# A nanobody against a bacterial response regulator

The target was a bacterial response regulator, or possibly one domain of it.

Target sequence: MILAIVDDMIFRGKVEEAAKQMGTPLTIAADAEAALRPGQGWSRVLIDLNLSGGDVVAMIRRLREAHPDVPVVGYCSHVQQNLKTQALEAGCTTVLPRSAFVQQLPELLSVETPPNIPE

Its site combined strand residues (R44, V73, T94, L96), helical faces (K84 to E89, Q104 to L108) and loops bearing D69, P71, T93 and I117. The binder was a nanobody, numbered sequentially along its chain.

Starting sequence: QVQLVESGGGLVQPGGSLRLSCAASGSIFGVYARGWYRQAPGKQRELVAHIASYGRANYADSVKGRFTISRDNAKNTVYLQMNSLKPEDTAVYYCNELEYILGPGGRLVLRPNDSWGQGTQVTVSS

A model of the two together, with the target as the first chain:
Amino acid sequence: MILAIVDDMIFRGKVEEAAKQMGTPLTIAADAEAALRPGQGWSRVLIDLNLSGGDVVAMIRRLREAHPDVPVVGYCSHVQQNLKTQALEAGCTTVLPRSAFVQQLPELLSVETPPNIPE
Amino acid sequence: QVQLVESGGGLVQPGGSLRLSCAASGSIFGVYARGWYRQAPGKQRELVAHIASYGRANYADSVKGRFTISRDNAKNTVYLQMNSLKPEDTAVYYCNELEYILGPGGRLVLRPNDSWGQGTQVTVSS
């Protein structure tokens, strides 16, 4: 199950439509509460680093504490280098620019990725 | 911007130990994963261990239980403690900065920086 943490209505719509077109099971939330509930298993978490409803860096730390091995993919504007740095330090696996996130939604939603596989 | 310098290699007997160090210079530490690669003569460079910015370590099967990677963010330094060394561990060891990127089929893959240091030679011989 993929979790998308996004509250912007335009980007939420893009993620929902991509998941629908691909038949990918998707849970959408406006914050990390769904990821922190006991018994939840996520194959990947997608998170908008510009969430309006709280401290996204703190959310990422809590996510990583609850799910040590789950891939966490954040996205933000390419000019937000300080936010990207903070998210990576907090536990994001990687951070994409918004344009790359949109362009790569089919890839992001297309496969279950085992956590921490070295290449 | 970031410069990485490997040290701590040497000649040891089988069963011996070495501790490699990777000192970073420049402005940035703690953002990217750090990893140790090795390259034996005539072989491809392979990732043997890496450590995430948040501290989780991962190892190649060939070194699990014998090697330990650690990081000291205050010193901008990553270490590789190598115990129970075997002749097949003989190689030049390189450290590098690692970034997860989105690869084909939605896999997250680790990409090393294109620039490599000189490395440090480890030789395990009787």
């Amino acid at each position: 199950m993929i979790l998308a943490i996004v509250d912007d209505m335009i980007f939420r719509g893009k993620v929902e439509e991509a998941a629908k077109q691909m038949g990918t099971p998707l849970t959408i939330a406006a914050d990390a509460e769904a990821a922190l509930r006991p018994g939840q298993g996520w194959s990947r978490v997608l998170i908008d680093l510009n969430l309006s409803g709280g401290d996204v860096v703190a959310m990422i730390r809590r996510l990583r504490e609850a799910h040590p091995d789950v891939p966490v993919v954040g996205y933000c504007s390419h000019v937000q280098q300080n936010l990207k740095t903070q998210a990576l330090e907090a536990g994001c696996t990687t951070v994409l620019p918004r344009s790359a996130f949109v362009q790569q939604l089919p890839e992001l939603l297309s496969v279950e990725t085992p956590p921490n596989i070295p290449e | 911007q970031v410069q990485l310098v490997e040290s701590g290699g040497g000649l040891v007997q089988p069963g011996g130990s070495l501790r490699l160090s990777c000192a970073a210079s420049g402005s940035i530490f703690g953002v990217y994963a750090r990893g140790w690669y090795r390259q034996a003569p005539g072989k491809q460079r392979e990732l043997v261990a890496h450590i995430a910015s948040y501290g989780r370590a991962n190892y190649a099967d060939s070194v699990k239980g014998r090697f330990t990677i650690s990081r000291d963010n205050a010193k901008n330094t990553v270490y590789l403690q190598m115990n129970s060394l075997k002749p097949e561990d003989t190689a030049v060891y390189y450290c590098n900065e690692l970034e997860y990127i989105l690869g084909p089929g939605g896999r997250l893959v680790l990409r090393p920086n294109d620039s490599w240091g000189q490395g440090t030679q480890v030789t395990v011989s009787s």

All structures and binding effects here were computed rather than measured. Mutations always refer to the binder.

## CDR3 and the target's strands

The first candidate was L98G+L108F. In CDR3, L98 had no lasting target contact, while L108 lay against the target's P71, V73 and T93. The pair appeared to improve predicted binding greatly and was kept. F108 retained those partners and added the target's R44, and the binder's Y54 gained a hydrogen bond to T93. The broader ring probably covered this patch better, although G98, making no contact, might have helped through loop shape.

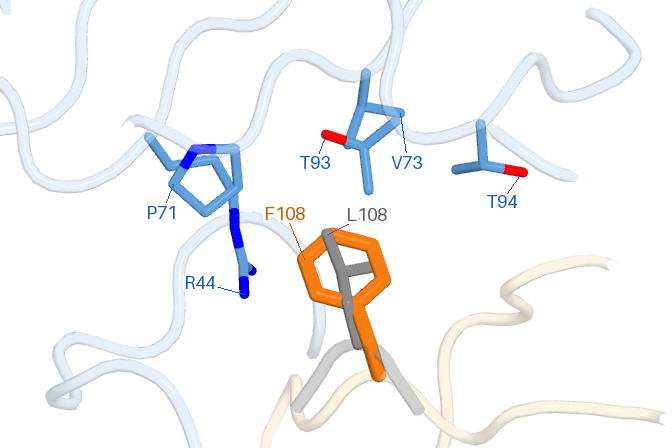
L108F near the target's R44, P71, V73 and T93, with the old side chain gray, the new one orange and target residues blue. Here and below, any dashes link polar atoms that lie close in one sampled model; the discussion ignores those that don't recur across predictions.

Next came Y59L+L102I. Y59 in CDR2 grazed the target's N116 and I117; L102 touched its Q104, E107 and L108, with a backbone hydrogen bond to Q104. Set against the best design so far, this variant was predicted to be superior and replaced it. L59 made no regular contact, while I102 kept the bond and rested on the target's L96 and L108, perhaps fitting those leucines better. The binder's G105 also gained a backbone bond to S110.

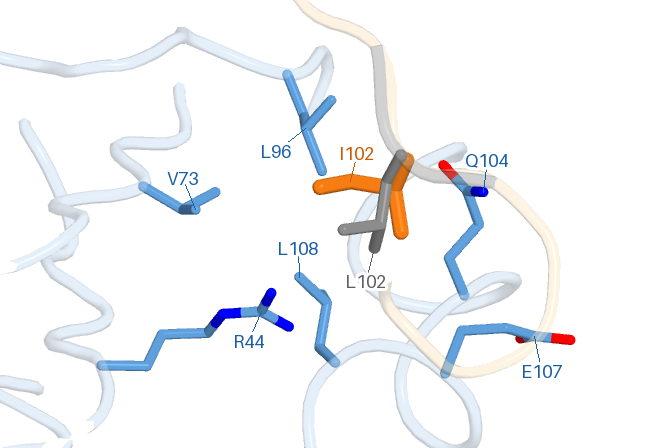
L102I beside the target's L96, Q104, E107 and L108.

## CDR2 and the target's loops

I28F+N58D changed a CDR1 residue without steady contact and a CDR2 residue touching the target's I117. Benchmarked against the best design so far, it ranked about equally for predicted binding and was not adopted. F28 found no partner, and the similarly sized D58 still met I117. New backbone bonds from the binder's G105 and G106 to E107 brought no evident benefit.

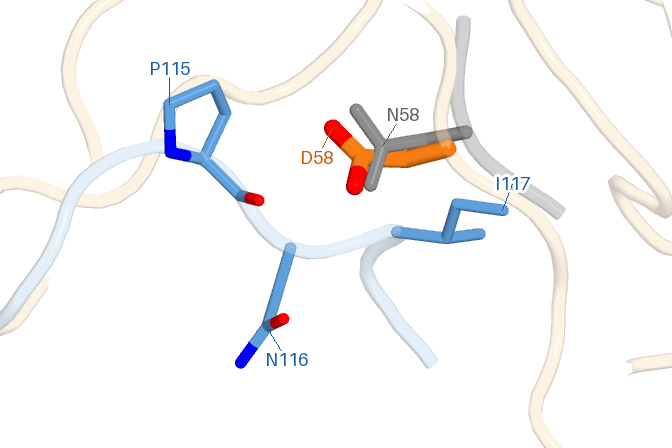
N58D near the target's P115, N116 and I117.

R56I+E99W+R107P replaced R56, hydrogen-bonded to the backbone of the target's D69; E99, salt-bridged to its K84; and R107, which had no stable partner. With these mutations, the binder was expected to bind far less strongly. No reliable complex emerged. Losing the charge pair was one plausible cause, and proline could also have distorted CDR3.

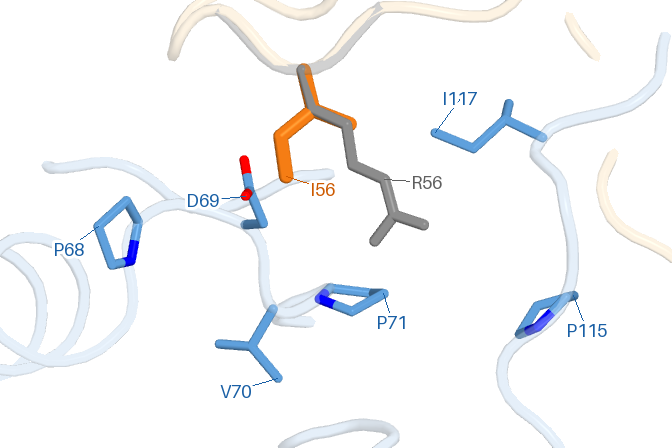
R56I, laid onto the earlier design's pose, near the target's P68, D69 and P71.

Y54F+G105R+F108A altered Y54, which lay against the target's R64 and hydrogen-bonded to T93, along with G105, bonded to S110, and F108 on the P71/V73 patch. Predicted binding deteriorated sharply, and the binder's placement was uncertain. Removing both a hydrogen-bonding hydroxyl and a large nonpolar surface may have weakened neighbouring anchors together.

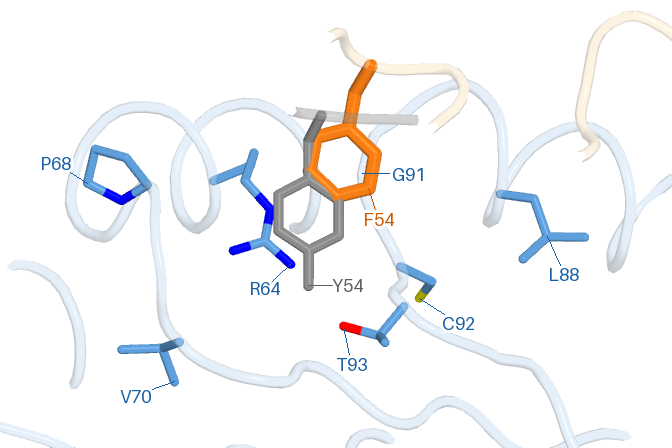
Y54F beside the target's R64, G91, C92 and T93.

## Along the CDR3 loop

In I102T+G103V, the isoleucine had rested on the target's L96 and L108, and the glycine had brushed E107. The mutations appeared to impair predicted binding severely, leaving no trustworthy pose. Threonine is branched like isoleucine but smaller and polar, probably a poor match for leucines. Valine may also have restricted the backbone.

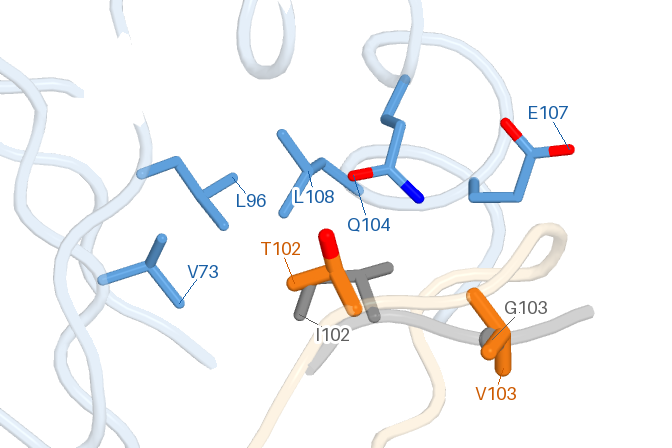
I102T+G103V, laid onto the earlier design's pose, near the target's L96, E107 and L108.

I102S+V109N changed the same isoleucine and a valine that touched the target's E119. Compared with the best design so far, its predicted binding was far inferior. The complex could not be modelled with confidence, but serine would be expected to leave the target's leucines poorly covered.

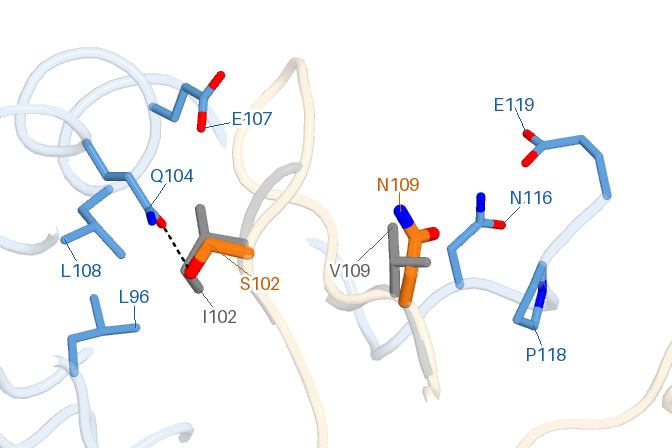
I102S+V109N with the target's L96, L108, P118 and E119.

R56V+V109H replaced the binder's partners for the target's D69 and E119. It ranked about level with the best design so far for predicted binding and was not retained. V56 touched D69 without the hydrogen bond, and H109 only skimmed P118. Neither original side chain seemed essential, which shifted suspicion in earlier candidates away from R56I and V109N.

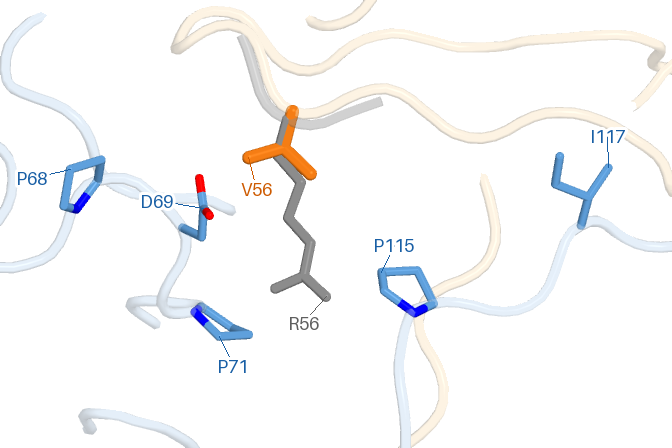
R56V near the target's P68, D69 and P71.

E99S+F108L changed the glutamate paired with the target's K84 and returned the residue on the P71/V73 patch to leucine. So modified, the binder was predicted to bind much less strongly. S99 had no consistent partner, and L108 touched P71 and T93 but missed V73 and I117. The binder's G105 also lost its bond to S110. The missing salt bridge, reduced coverage or both could explain the decline.

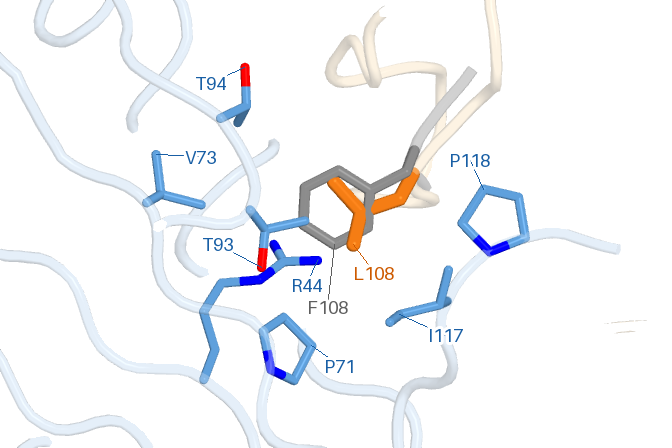
F108L beside the target's P71, V73, T93 and I117.

## Where CDR2 and CDR3 met the target

Y54I+N58F+I102S altered the binder's contacts with the target's R64 and T93, its I117, and its leucine pair, respectively. Modelled binding fell steeply, with no dependable pose. Isoleucine could not supply the tyrosine's hydrogen bond, and serine again removed nonpolar bulk at 102, although neither effect was isolated.

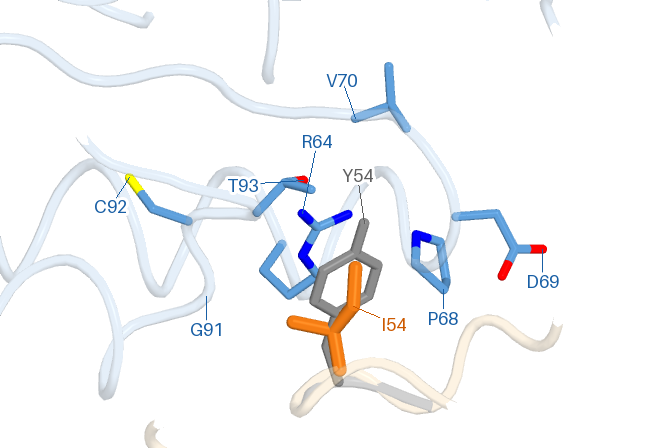
Y54I, laid onto the earlier design's pose, near the target's R64, G91 and T93.

Y54F+G105I+G106N changed the tyrosine bonded to the target's T93 and the glycines whose backbones bonded to S110 and R44. The combination appeared highly damaging to predicted binding, and the docking was unresolved. The lost hydroxyl was again a suspect, but replacing adjacent glycines could equally have strained the CDR3 turn.

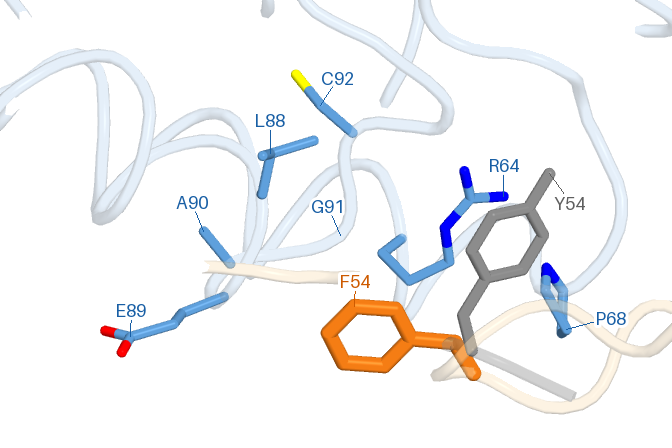
Y54F, laid onto the earlier design's pose, near the target's R64, L88 and G91.

H50L+F108Y replaced a CDR2 histidine touching the target's I117 and the phenylalanine over P71, V73, T93 and I117. Set against the best design so far, it was predicted to be much poorer and yielded no convincing complex. The added hydroxyl may have been costly to bury on this largely nonpolar patch, or H50 may have supported the binder's loops.

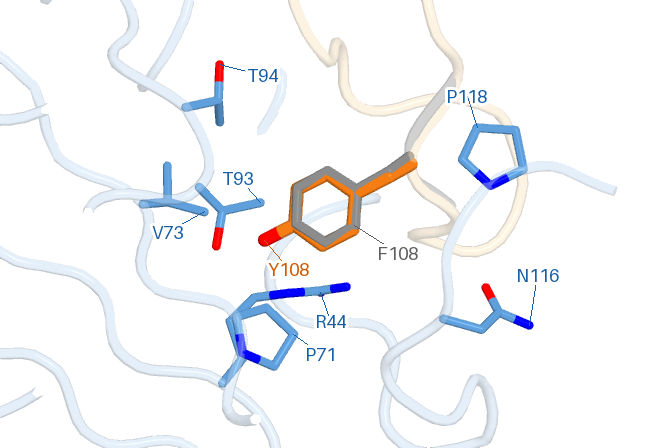
F108Y beside the target's R44, P71, V73 and T93.

In S53F+G105N+V109R, the serine had lightly touched the target's L88 and C92, the glycine had bonded to S110, and the valine had met E119. This candidate ranked higher for predicted binding and became the best design so far. F53 lay against the target's E89, N105 grazed S110 and E112, and R109 lacked a steady partner. The binder's V31 and Y32 gained contacts with T85 and L88, while H50 left I117. Wider coverage of that helix was a plausible reason, and glycine at 105 was evidently dispensable.

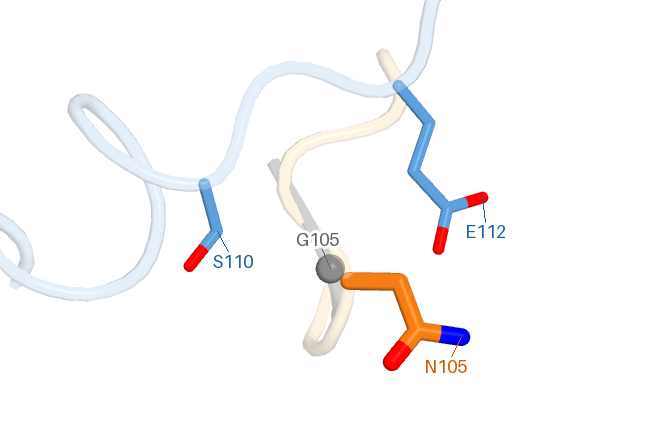
G105N near the target's S110 and E112.

## The helical faces

E99D+I102F changed the partner of the target's K84 and the isoleucine, which now touched its E107 and L108. With these mutations, the binder was expected to bind far more weakly. No credible pose was found. Aspartate kept the charge but may have been too short, while phenylalanine may have been too bulky.

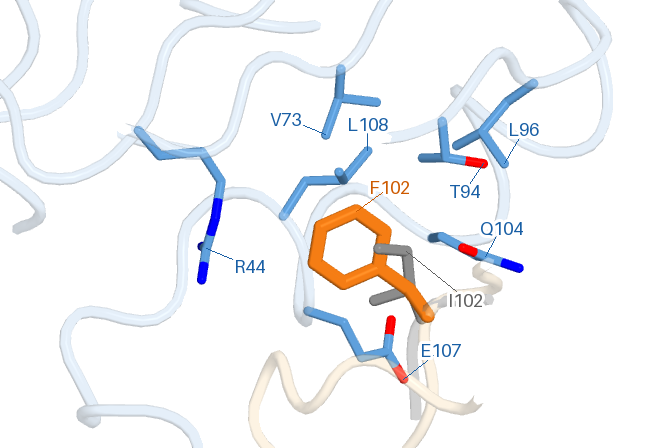
I102F among the target's V73, L96, E107 and L108.

F53M+I102V+R109K replaced the ring against the target's E89, the same isoleucine, and an arginine without regular contact. Predicted binding deteriorated greatly. M53 only brushed the target's L88, and K109 its E119. V102 kept the backbone bond to Q104 and the contact with L108 but lost E107, and the binder's V31 lost E89. Smaller side chains probably covered both helices less well.

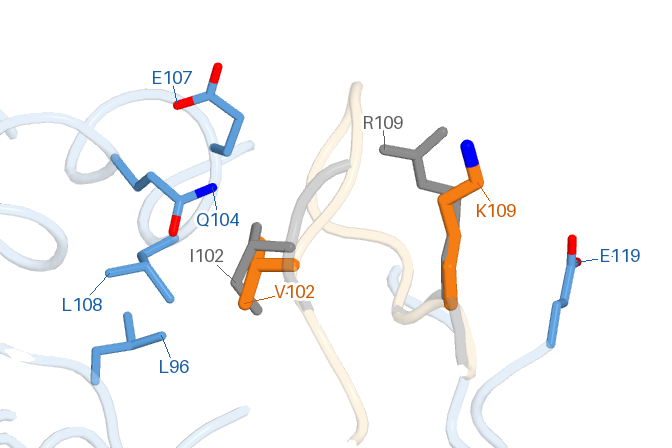
I102V+R109K with the target's Q104, E107, L108 and E119.

## What this target wants

The best design overall carried S53F+Y59L+L98G+L102I+G105N+L108F+V109R. It was predicted to bind far better than the starting nanobody, with a confidently modelled interface.

Final sequence: QVQLVESGGGLVQPGGSLRLSCAASGSIFGVYARGWYRQAPGKQRELVAHIAFYGRANLADSVKGRFTISRDNAKNTVYLQMNSLKPEDTAVYYCNEGEYIIGPNGRFRLRPNDSWGQGTQVTVSS

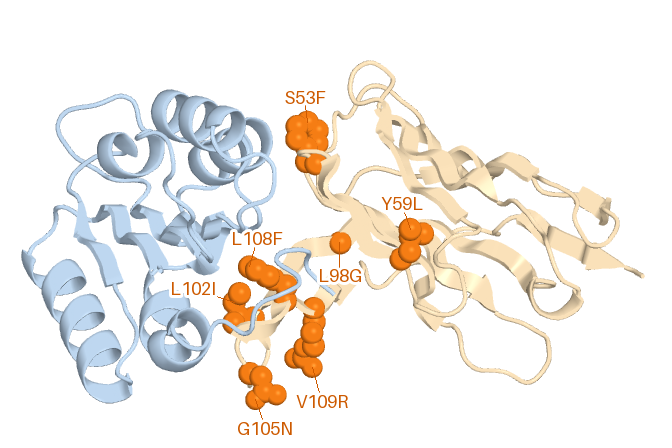
The final complex, with the target pale blue, the binder pale orange and side chains differing from the start as orange spheres.

Since every candidate combined mutations, individual preferences remained inferences. In CDR3, the predictions favored phenylalanine at 108 over the target's P71/V73 patch, isoleucine at 102 against its Q104 to L108 helix, and glutamate at 99 to reach K84. Backbone bonds from the binder's Y100, I102 and G106 to the target's T94, Q104 and R44 also held the loop.

In CDR2, they favored tyrosine at 54, bonded to the target's T93, and phenylalanine at 53, which joined CDR1 in covering the T85 to E89 helix. Binder positions 28, 56, 58, 105 and 109 tolerated some substitution.

The predictions argued against combinations that made 102 polar, smaller or aromatic, shrank 108 or gave it a hydroxyl, or replaced E99 or Y54.